Biochemist: The target is a carrier domain-containing protein from Streptomyces: MAEVRDQIRSFIIKEILKGGSEDDLADDLNLRESGVLNSLATMQLVTFIEDEFGIDVALHDPRLHFTTVTHLTQYVKDRQAQPDER

The starting binder is an antibody Fv, numbered sequentially along each chain: VH: QVQLLESGGKLVKPGGSLRLSCAASGFTFSRYSMIWIRQAPGKGLEWISYISVVRNQTIYADSLMGRFTISRDNAKNSLYLQMNSLRTEDTAVYYCARAPNGLDPETGELKYDGHWGQGTLVTVSS VL: DIVMTQSPLSLPVTPGEPASISCRSSQSLLLFKFMTLLEWYLQKPGQSPQLLIYLEDIRASGVPDRFSGSGSGTDFTLKISRVEAEDAGVYYCMQSLEDPRTFGGGTKVEIK

Predicted complex (target, then binder):
């Protein structure tokens, strides 16, 4: 099931890239170094992840997971399997 | 092996123009954002320009005052820096560098490794 | 632009001894609560710079574990637990929070 991946990709393409081709966003592309995420866009993406999936991103050192769509997707899936205890 | 080879550095008079090239090999050039960094003799590093892999977005350091243009040709695996209206303070070694892009397919880890060329010397002098 | 200030300018070190290099930014490099966008580079004599540390404290591929980074938003430290002769060179911090990215002025580590 790729629902999480597709939701993350859809948000980036529609809201950060303001439309465009699915080919602009490879899943293994480094989001910051590729030019997809500046600091503002990173804040928007974090807010989307927290709101859409009910995750507090700061609770689990996410630095290596906010790098590619692949890593971010796996991070969200892992958090869904072990929900925050707040 | 990843290799980046800058060329085109030479002596130029103030007000002149010069185009630097960076030939890339050993990786899929079109999947990486590229950067120019310069180092004046005896001085520190200055990040000066960037071109993204996504939509070829370009960024320039303010110190360039709009005089330089970064570009790339993915068919030729080449990065360029067009330098116009050169000044003595542009005298430097110019490096091209590759930004990291992706993850190791076997381990799943982010492959964060910087690769820089050897540099090419631009001298701007009367 | 974010100004990066390094100290000391020069650091003579006896092989086998620890070394500590400081970097200070003119504003916080913390993005959200978890990403500090600070890198460290080493330029060995006669070579181009190489990446040592990114995200404040994560070692780049192939960097020995004697190198470690730490910091607190605006104040950052690179430590070398036991300096080796090959560690000689100029160390630079760099912020990657905003463009243009900016380097510190460098710290020259000399082996005595």
């Amino acid at each position: 099931m790729a629902e999480v991946r597709d939701q993350i990709r859809s948000f980036i393409i529609k809201e950060i890239l303001k439309g465009g081709s699915e080919d602009d966003l490879a899943d293994d592309l480094n989001l910051r170094e590729s030019g997809v995420l500046n600091s503002l866009a990173t804040m928007q993406l974090v807010t989307f992840i927290e709101d859409e999936f009910g995750i507090d991103v700061a609770l689990h050192d996410p630095r290596l997971h906010f790098t590619t769509v692949t890593h971010l997707t796996q991070y969200v899936k892992d958090r869904q399997a072990q929900p925050d205890e707040r | 092996q990843v290799q980046l080879l800058e060329s085109g550095g030479k002596l130029v008079k103030p007000g002149g123009s010069l185009r630097l090239s960076c030939a890339a090999s050993g990786f899929t050039f079109s999947r990486y954002s590229m950067i120019w960094i310069r180092q004046a003799p005896g001085k520190g590093l200055e990040w000066i320009s960037y071109i993204s892999v996504v939509r070829n977005q370009t960024i320039y350091a303010d110190s360039l005052m709009g005089r330089f243009t970064i570009s790339r040709d993915n068919a030729k695996n080449s990065l360029y820096l067009q330098m116009n209206s050169l000044r003595t303070e542009d005298t430097a070694v110019y490096y091209c560098a590759r930004a990291p892009n992706g993850l190791d397919p076997e381990t799943g880890e982010l492959k964060y490794d910087g690769h820089w060329g050897q540099g090419t010397l631009v001298t701007v002098s009367s | 632009d974010i100004v990066m200030t390094q100290s000391p300018l020069s650091l003579p070190v006896t092989p086998g001894e620890p070394a500590s290099i400081s970097c200070r930014s003119s504003q916080s490099l913390l993005l959200f609560k978890f990403m500090t966008l600070l890198e460290w580079y080493l330029q060995k004599p006669g070579q181009s710079p190489q990446l040592l540390i990114y995200l404040e404290d994560i070692r780049a591929s192939g960097v020995p574990d004697r190198f470690s980074g730490s910091g607190s938003g605006t104040d950052f430290t690179l430590k070398i637990s036991r300096v080796e002769a090959e560690d000689a060179g100029v160390y630079y911090c760099m912020q990657s929070l905003e463009d243009p990215r900016t380097f510190g002025g460098g710290t020259k580590v000399e082996i005595k």

What does the site look like?

Structural biologist: The structures and the effects of replacements all come from comparing computed models, not from measurements. I label binder residues VH or VL; the rest are the target's. VH surrounds the stretch from D28 to V36 and reaches L17, T67 and H71. VL meets R32, E33, the helical surface from S39 to V46, and the loop around R63.

Biochemist: What does VH Y50Q/L103Y do?

Structural biologist: In the parent, VH Y50 hydrogen-bonds to the backbone of E33 and G35, while VH L103 rests against D28, T68, T70 and H71. Predicted binding is weaker, so the parent stays. The variant has no reliable pose. Glutamine may fall short of tyrosine's reach, or the new ring may fit poorly.

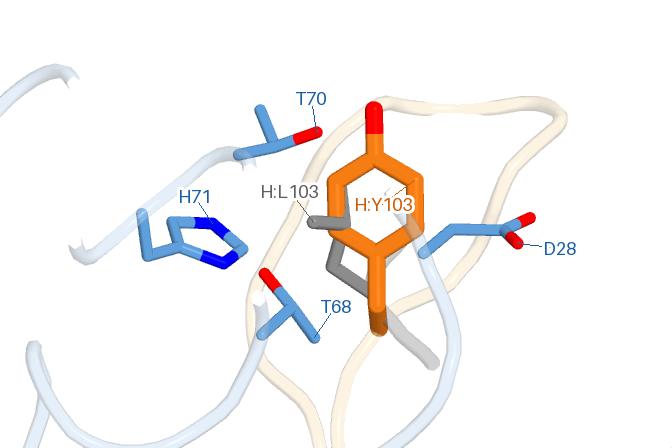
VH L103Y is shown near D28, T68, T70 and H71, with the old side chain gray, the new one orange and target residues blue. These views use one predicted model apiece and draw its polar contacts as dashes; some don't hold up in repeat predictions, and the text doesn't count them.

Biochemist: And VH P100T with VL K33I?

Structural biologist: VH P100 lies against E33, and VL K33 against A58. This variant is predicted to bind far more weakly and is dropped. Its placement is too uncertain to read contacts. Proline may help shape CDR-H3, but its loss cannot be separated from the lysine's.

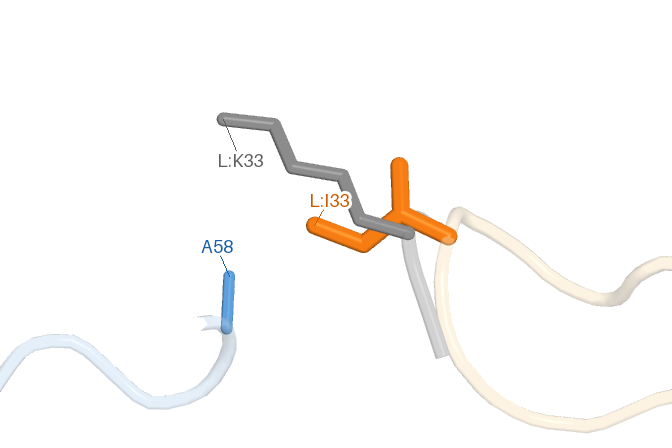
VL K33I is shown beside target A58.

Biochemist: What about VH P105E with VL S96I?

Structural biologist: VH P105 has no consistent target contact, and VL S96 hydrogen-bonds to R32 through its backbone. Predicted affinity is higher, making this the parent. VH E105 also lacks a steady partner, VL I96 keeps the backbone bond, and VH Q57 gains a hydrogen bond to the G35 backbone. The benefit may be indirect, through how the loops settle.

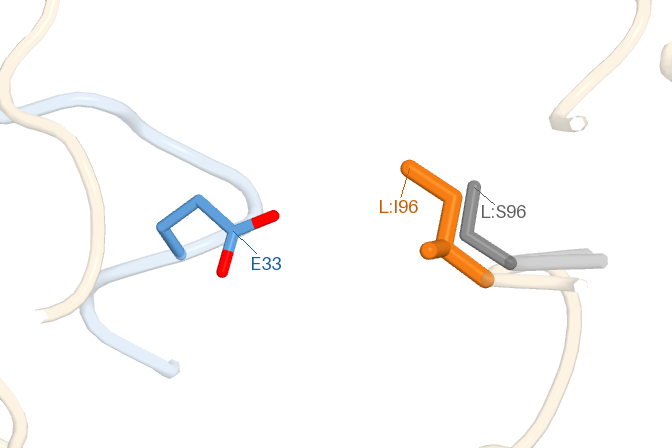
VL S96I is shown with target E33.

Biochemist: How does VH Y112F with VL I96H compare?

Structural biologist: In this parent, VH Y112 hydrogen-bonds to E33, and VL I96 has its backbone bond to R32. The pair is predicted to be deleterious and is not kept. VL H96 retains that bond and adds one to E33, but VH F112 lies against T67, and VH Q57 loses G35. Histidine may be unable to make up for the missing tyrosine hydroxyl.

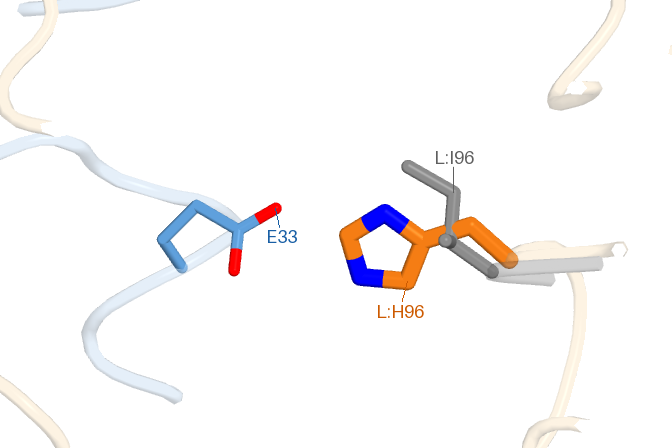
VL I96H is shown with target E33.

Biochemist: What happens with VH R31I and VL L55E?

Structural biologist: VH R31 forms a salt bridge with D28, and the VL L55 backbone hydrogen-bonds to R63. Predicted affinity is much lower, so the parent stands. VH I31 only grazes L29, while VL E55 keeps the backbone bond without gaining a salt bridge. VH also loses contacts with S34, G35 and H71. Removing a charge pair may cost something, and the glutamate may repel nearby VL D57.

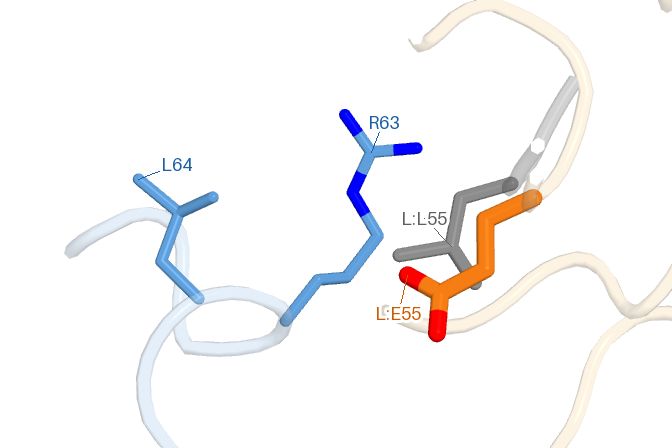
VL L55E is shown near target R63 and L64.

Biochemist: And VL F32V/L37F?

Structural biologist: VL F32 contacts V46, while VL L37 just brushes R32 and S39. The variant is predicted to bind more tightly and becomes the parent. VL V32 touches both M43 and V46, and VL F37 settles against R32. VL F34 also gains contact with R63, and the VL L97 backbone bonds to R32. Valine seems sufficient for that hydrophobic patch, and a ring offers arginine a broad face, though either replacement could be responsible.

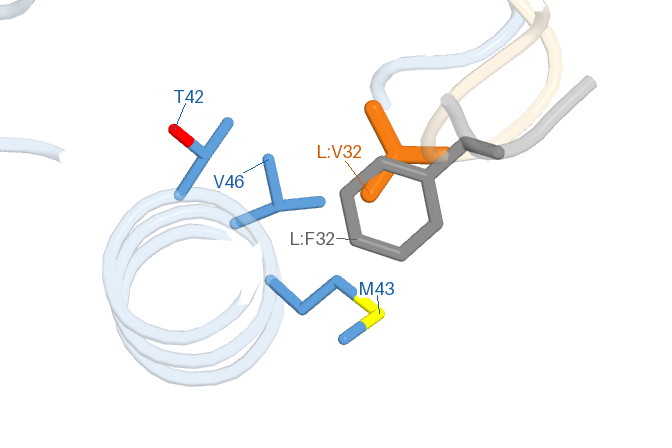
VL F32V is shown with target T42, M43 and V46.

Biochemist: What does VL F34L/I58Y change?

Structural biologist: VL F34 nestles among V46, V57, P62, R63 and F66, and VL I58 touches R63 and L64. This variant is predicted to bind worse, so neither replacement is retained. VL L34 reaches only A58 and P62, whereas VL Y58 keeps its packing and adds hydrogen bonds to D61 and R63. Lost hydrophobic contact plausibly outweighs the new bonds, which must compete with water.

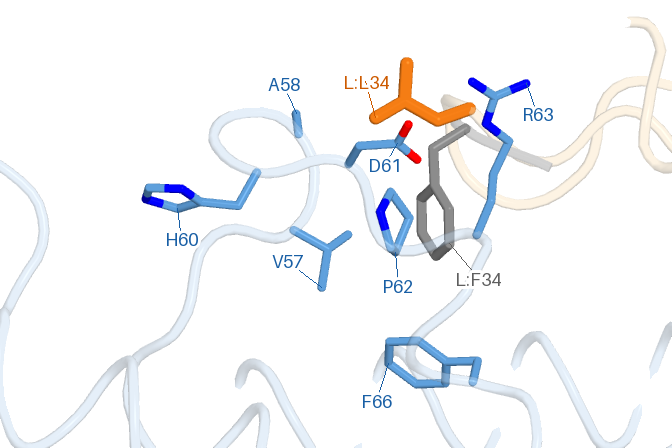
VL F34L is shown among target V57, A58, P62, R63 and F66.

Biochemist: How about VH P100A/G102Q?

Structural biologist: VH P100 sits against E33, and VH G102 skims D28 and N30. Predicted binding is weaker, leaving the parent in place. VH A100 hardly reaches E33, and VH Q102 adds no firm contact. Other VH residues gain contacts at E33 and S34, but VH Y112 loses its bond to E33, and VH V54 and VH L103 lose some packing. Proline's rigidity or glycine's freedom may set the loop's shape.

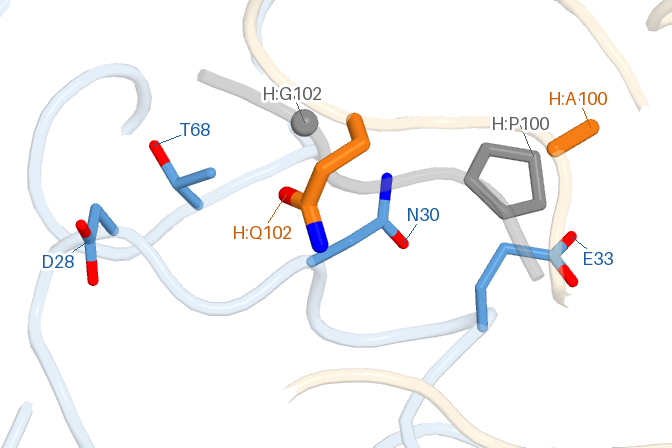
VH P100A/G102Q is shown near target D28, N30, E33 and T68.

Biochemist: What does VH S33D/R55H do?

Structural biologist: VH S33 hydrogen-bonds to the E33 backbone. VH R55 bonds to the backbone of L17 and G19, leans on L17 and forms a salt bridge with D24. The variant is predicted to bind far worse and is discarded. It cannot be placed reliably. Aspartate may be repelled by E33, and the shorter, mostly neutral histidine probably cannot reproduce arginine's contacts.

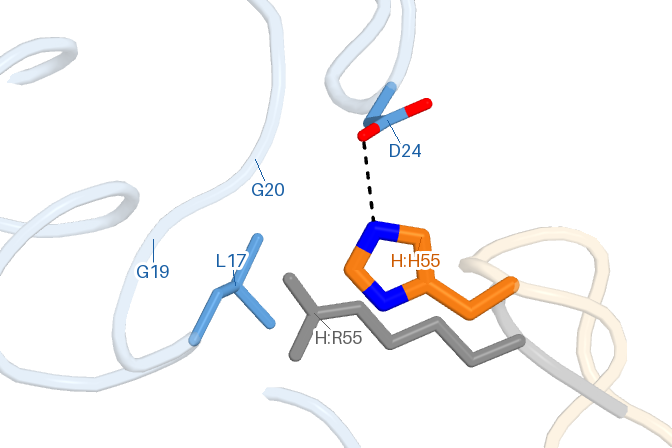
VH R55H is shown near target L17, G19, G20 and D24.

Biochemist: And VH G102K with VL L31S?

Structural biologist: VH G102 has that light contact with D28 and N30, while VL L31 lies across S39, T42 and M43. Predicted affinity is far lower, and the variant is set aside. No dependable pose emerges. Serine would offer the helix little nonpolar surface, and lysine might disturb CDR-H3.

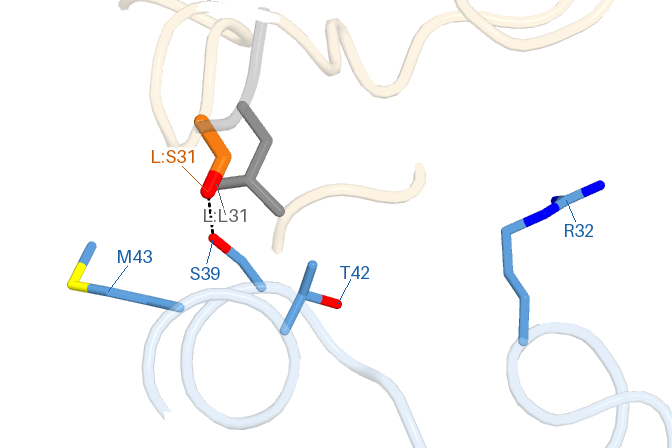
VL L31S is shown with target R32, S39, T42 and M43.

Biochemist: What about VH P100A/N101Q?

Structural biologist: VH P100 contacts E33, and VH N101 grazes D28, L29 and N30. This pair is predicted to be deleterious, so the parent stays. VH Q101 rests against N30 and hydrogen-bonds to it, but VH A100 again nearly loses E33. Despite some gains elsewhere, VH V54 lets go of S34, and VH L103 of T70. Both alanine variants show similar losses, suggesting that the proline matters, although neither isolates it.

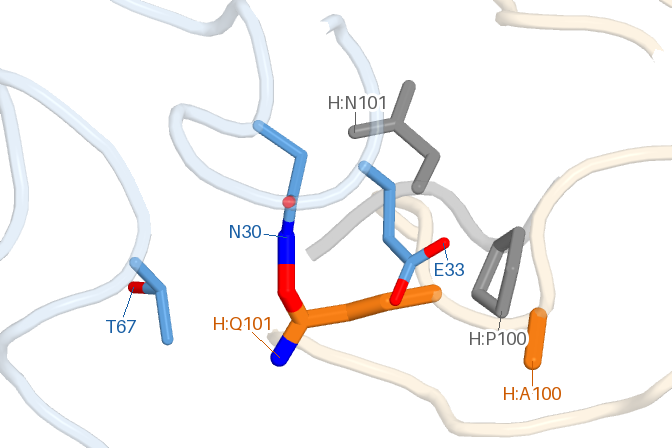
VH P100A/N101Q is shown with target N30, E33 and T67, with the parent laid onto the new pose.

Biochemist: How does VL L31V/F37I compare?

Structural biologist: VL L31 spans S39, T42 and M43, and VL F37 lies against R32. Predicted binding is much weaker, and neither replacement is kept. VL V31 reaches only T42, while VL I37 still touches R32. Contacts around S34 rearrange, and VL F34 loses R63. Valine may be too short to cover the helix, and isoleucine may suit arginine less well than a flat ring does.

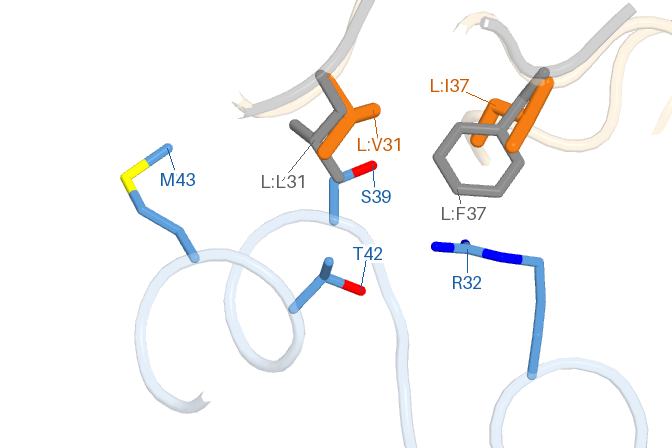
VL L31V/F37I is shown with target R32, S39, T42 and M43.

Biochemist: And VL F37Y/L55F?

Structural biologist: VL F37 contacts R32, and VL L55 has its backbone bond to R63. The variant is predicted to bind far more tightly and becomes the parent. VL Y37 stays against R32, while VL F55 keeps the bond and adds packing against R63 and L64. VL M35 gains T42 and P62, and VL F34 trades V46, R63 and F66 for A58. The new ring plausibly covers the R63 loop better, but the tyrosine could also contribute, even without a new hydrogen bond to the target.

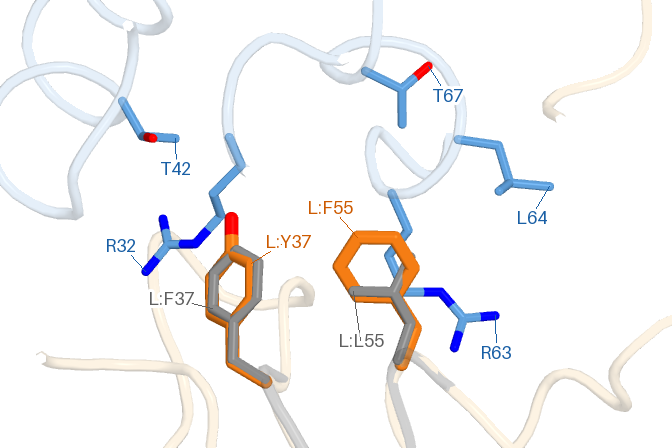
VL F37Y/L55F is shown with target R32, T42, R63, L64 and T67.

Biochemist: What happens with VH L103Y and VL Y37F?

Structural biologist: VH L103 sits against D28, T70 and H71, and VL Y37 against R32. Predicted affinity is much lower, so the parent stands. VH Y103 retains only D28, while VL F37 still meets R32. VH G102 loses a backbone bond to D28, VH Y112 its bond to E33, and VL M35 its contact with T42. Tyrosine may be too bulky at VH 103, though the hydroxyl removed at VL 37 may matter too.

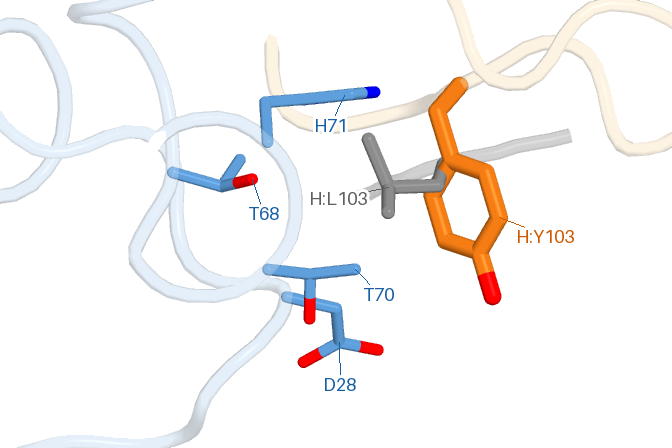
VH L103Y is shown near target D28, T68, T70 and H71.

Biochemist: And VH L103V with VL Y37F?

Structural biologist: Again, the leucine touches D28, T70 and H71, and the tyrosine R32. This variant is predicted to bind far worse and is dropped. VH V103 reaches only H71, and VL F37 keeps R32. Hydrogen bonds from VH G102 to D28, VH G108 to H71 and VH Y112 to E33 disappear. Valine may be too small, but this variant and the previous one share VL Y37F, which could account for both results.

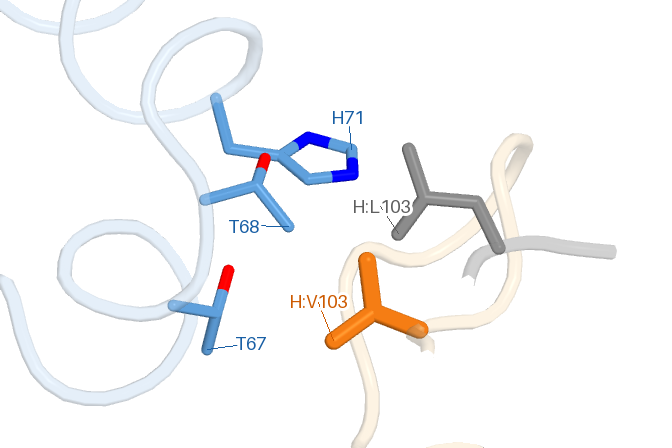
VH L103V is shown with target T67, T68 and H71, with the parent laid onto the new pose.

Biochemist: Which design comes out best overall?

Structural biologist: The one carrying VH P105E and VL F32V/L37Y/L55F/S96I. Its interface is modelled with confidence, and it is predicted to bind far more tightly than the starting Fv: VH: QVQLLESGGKLVKPGGSLRLSCAASGFTFSRYSMIWIRQAPGKGLEWISYISVVRNQTIYADSLMGRFTISRDNAKNSLYLQMNSLRTEDTAVYYCARAPNGLDEETGELKYDGHWGQGTLVTVSS VL: DIVMTQSPLSLPVTPGEPASISCRSSQSLLLVKFMTYLEWYLQKPGQSPQLLIYFEDIRASGVPDRFSGSGSGTDFTLKISRVEAEDAGVYYCMQILEDPRTFGGGTKVEIK

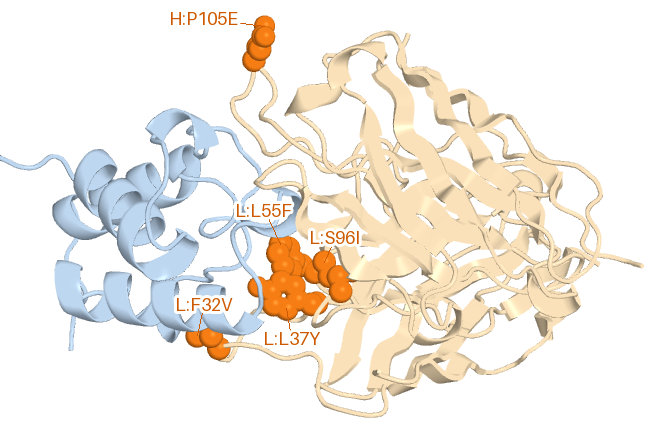
The final complex is shown with the target pale blue, the binder pale orange and the side chains that differ from the start as orange spheres.

Biochemist: So what does this target want from a binder?

Structural biologist: Replacements came in pairs, so individual preferences are inferred. The predictions favor aromatic rings beside the target's arginines: tyrosine at VL 37 against R32, and phenylalanine at VL 55 against R63 and L64. They also favor nonpolar cover from VL L31 and VL V32 on the helix and VL F34 near P62.

Around E33, the favored design keeps hydrogen bonds from VH S33, VH Y50 and VH Y112, plus the VL R101 salt bridge. VH R55 supplies a long donor for the L17 and G19 backbone, and VL D57 pairs with R63. In CDR-H3, the predictions favor proline at VH 100, glycine at VH 102 and a medium-sized leucine at VH 103. They argue against acidic residues at VH 33 or VL 55, shorter side chains at VL 31, and giving up close packing for extra hydrogen bonds.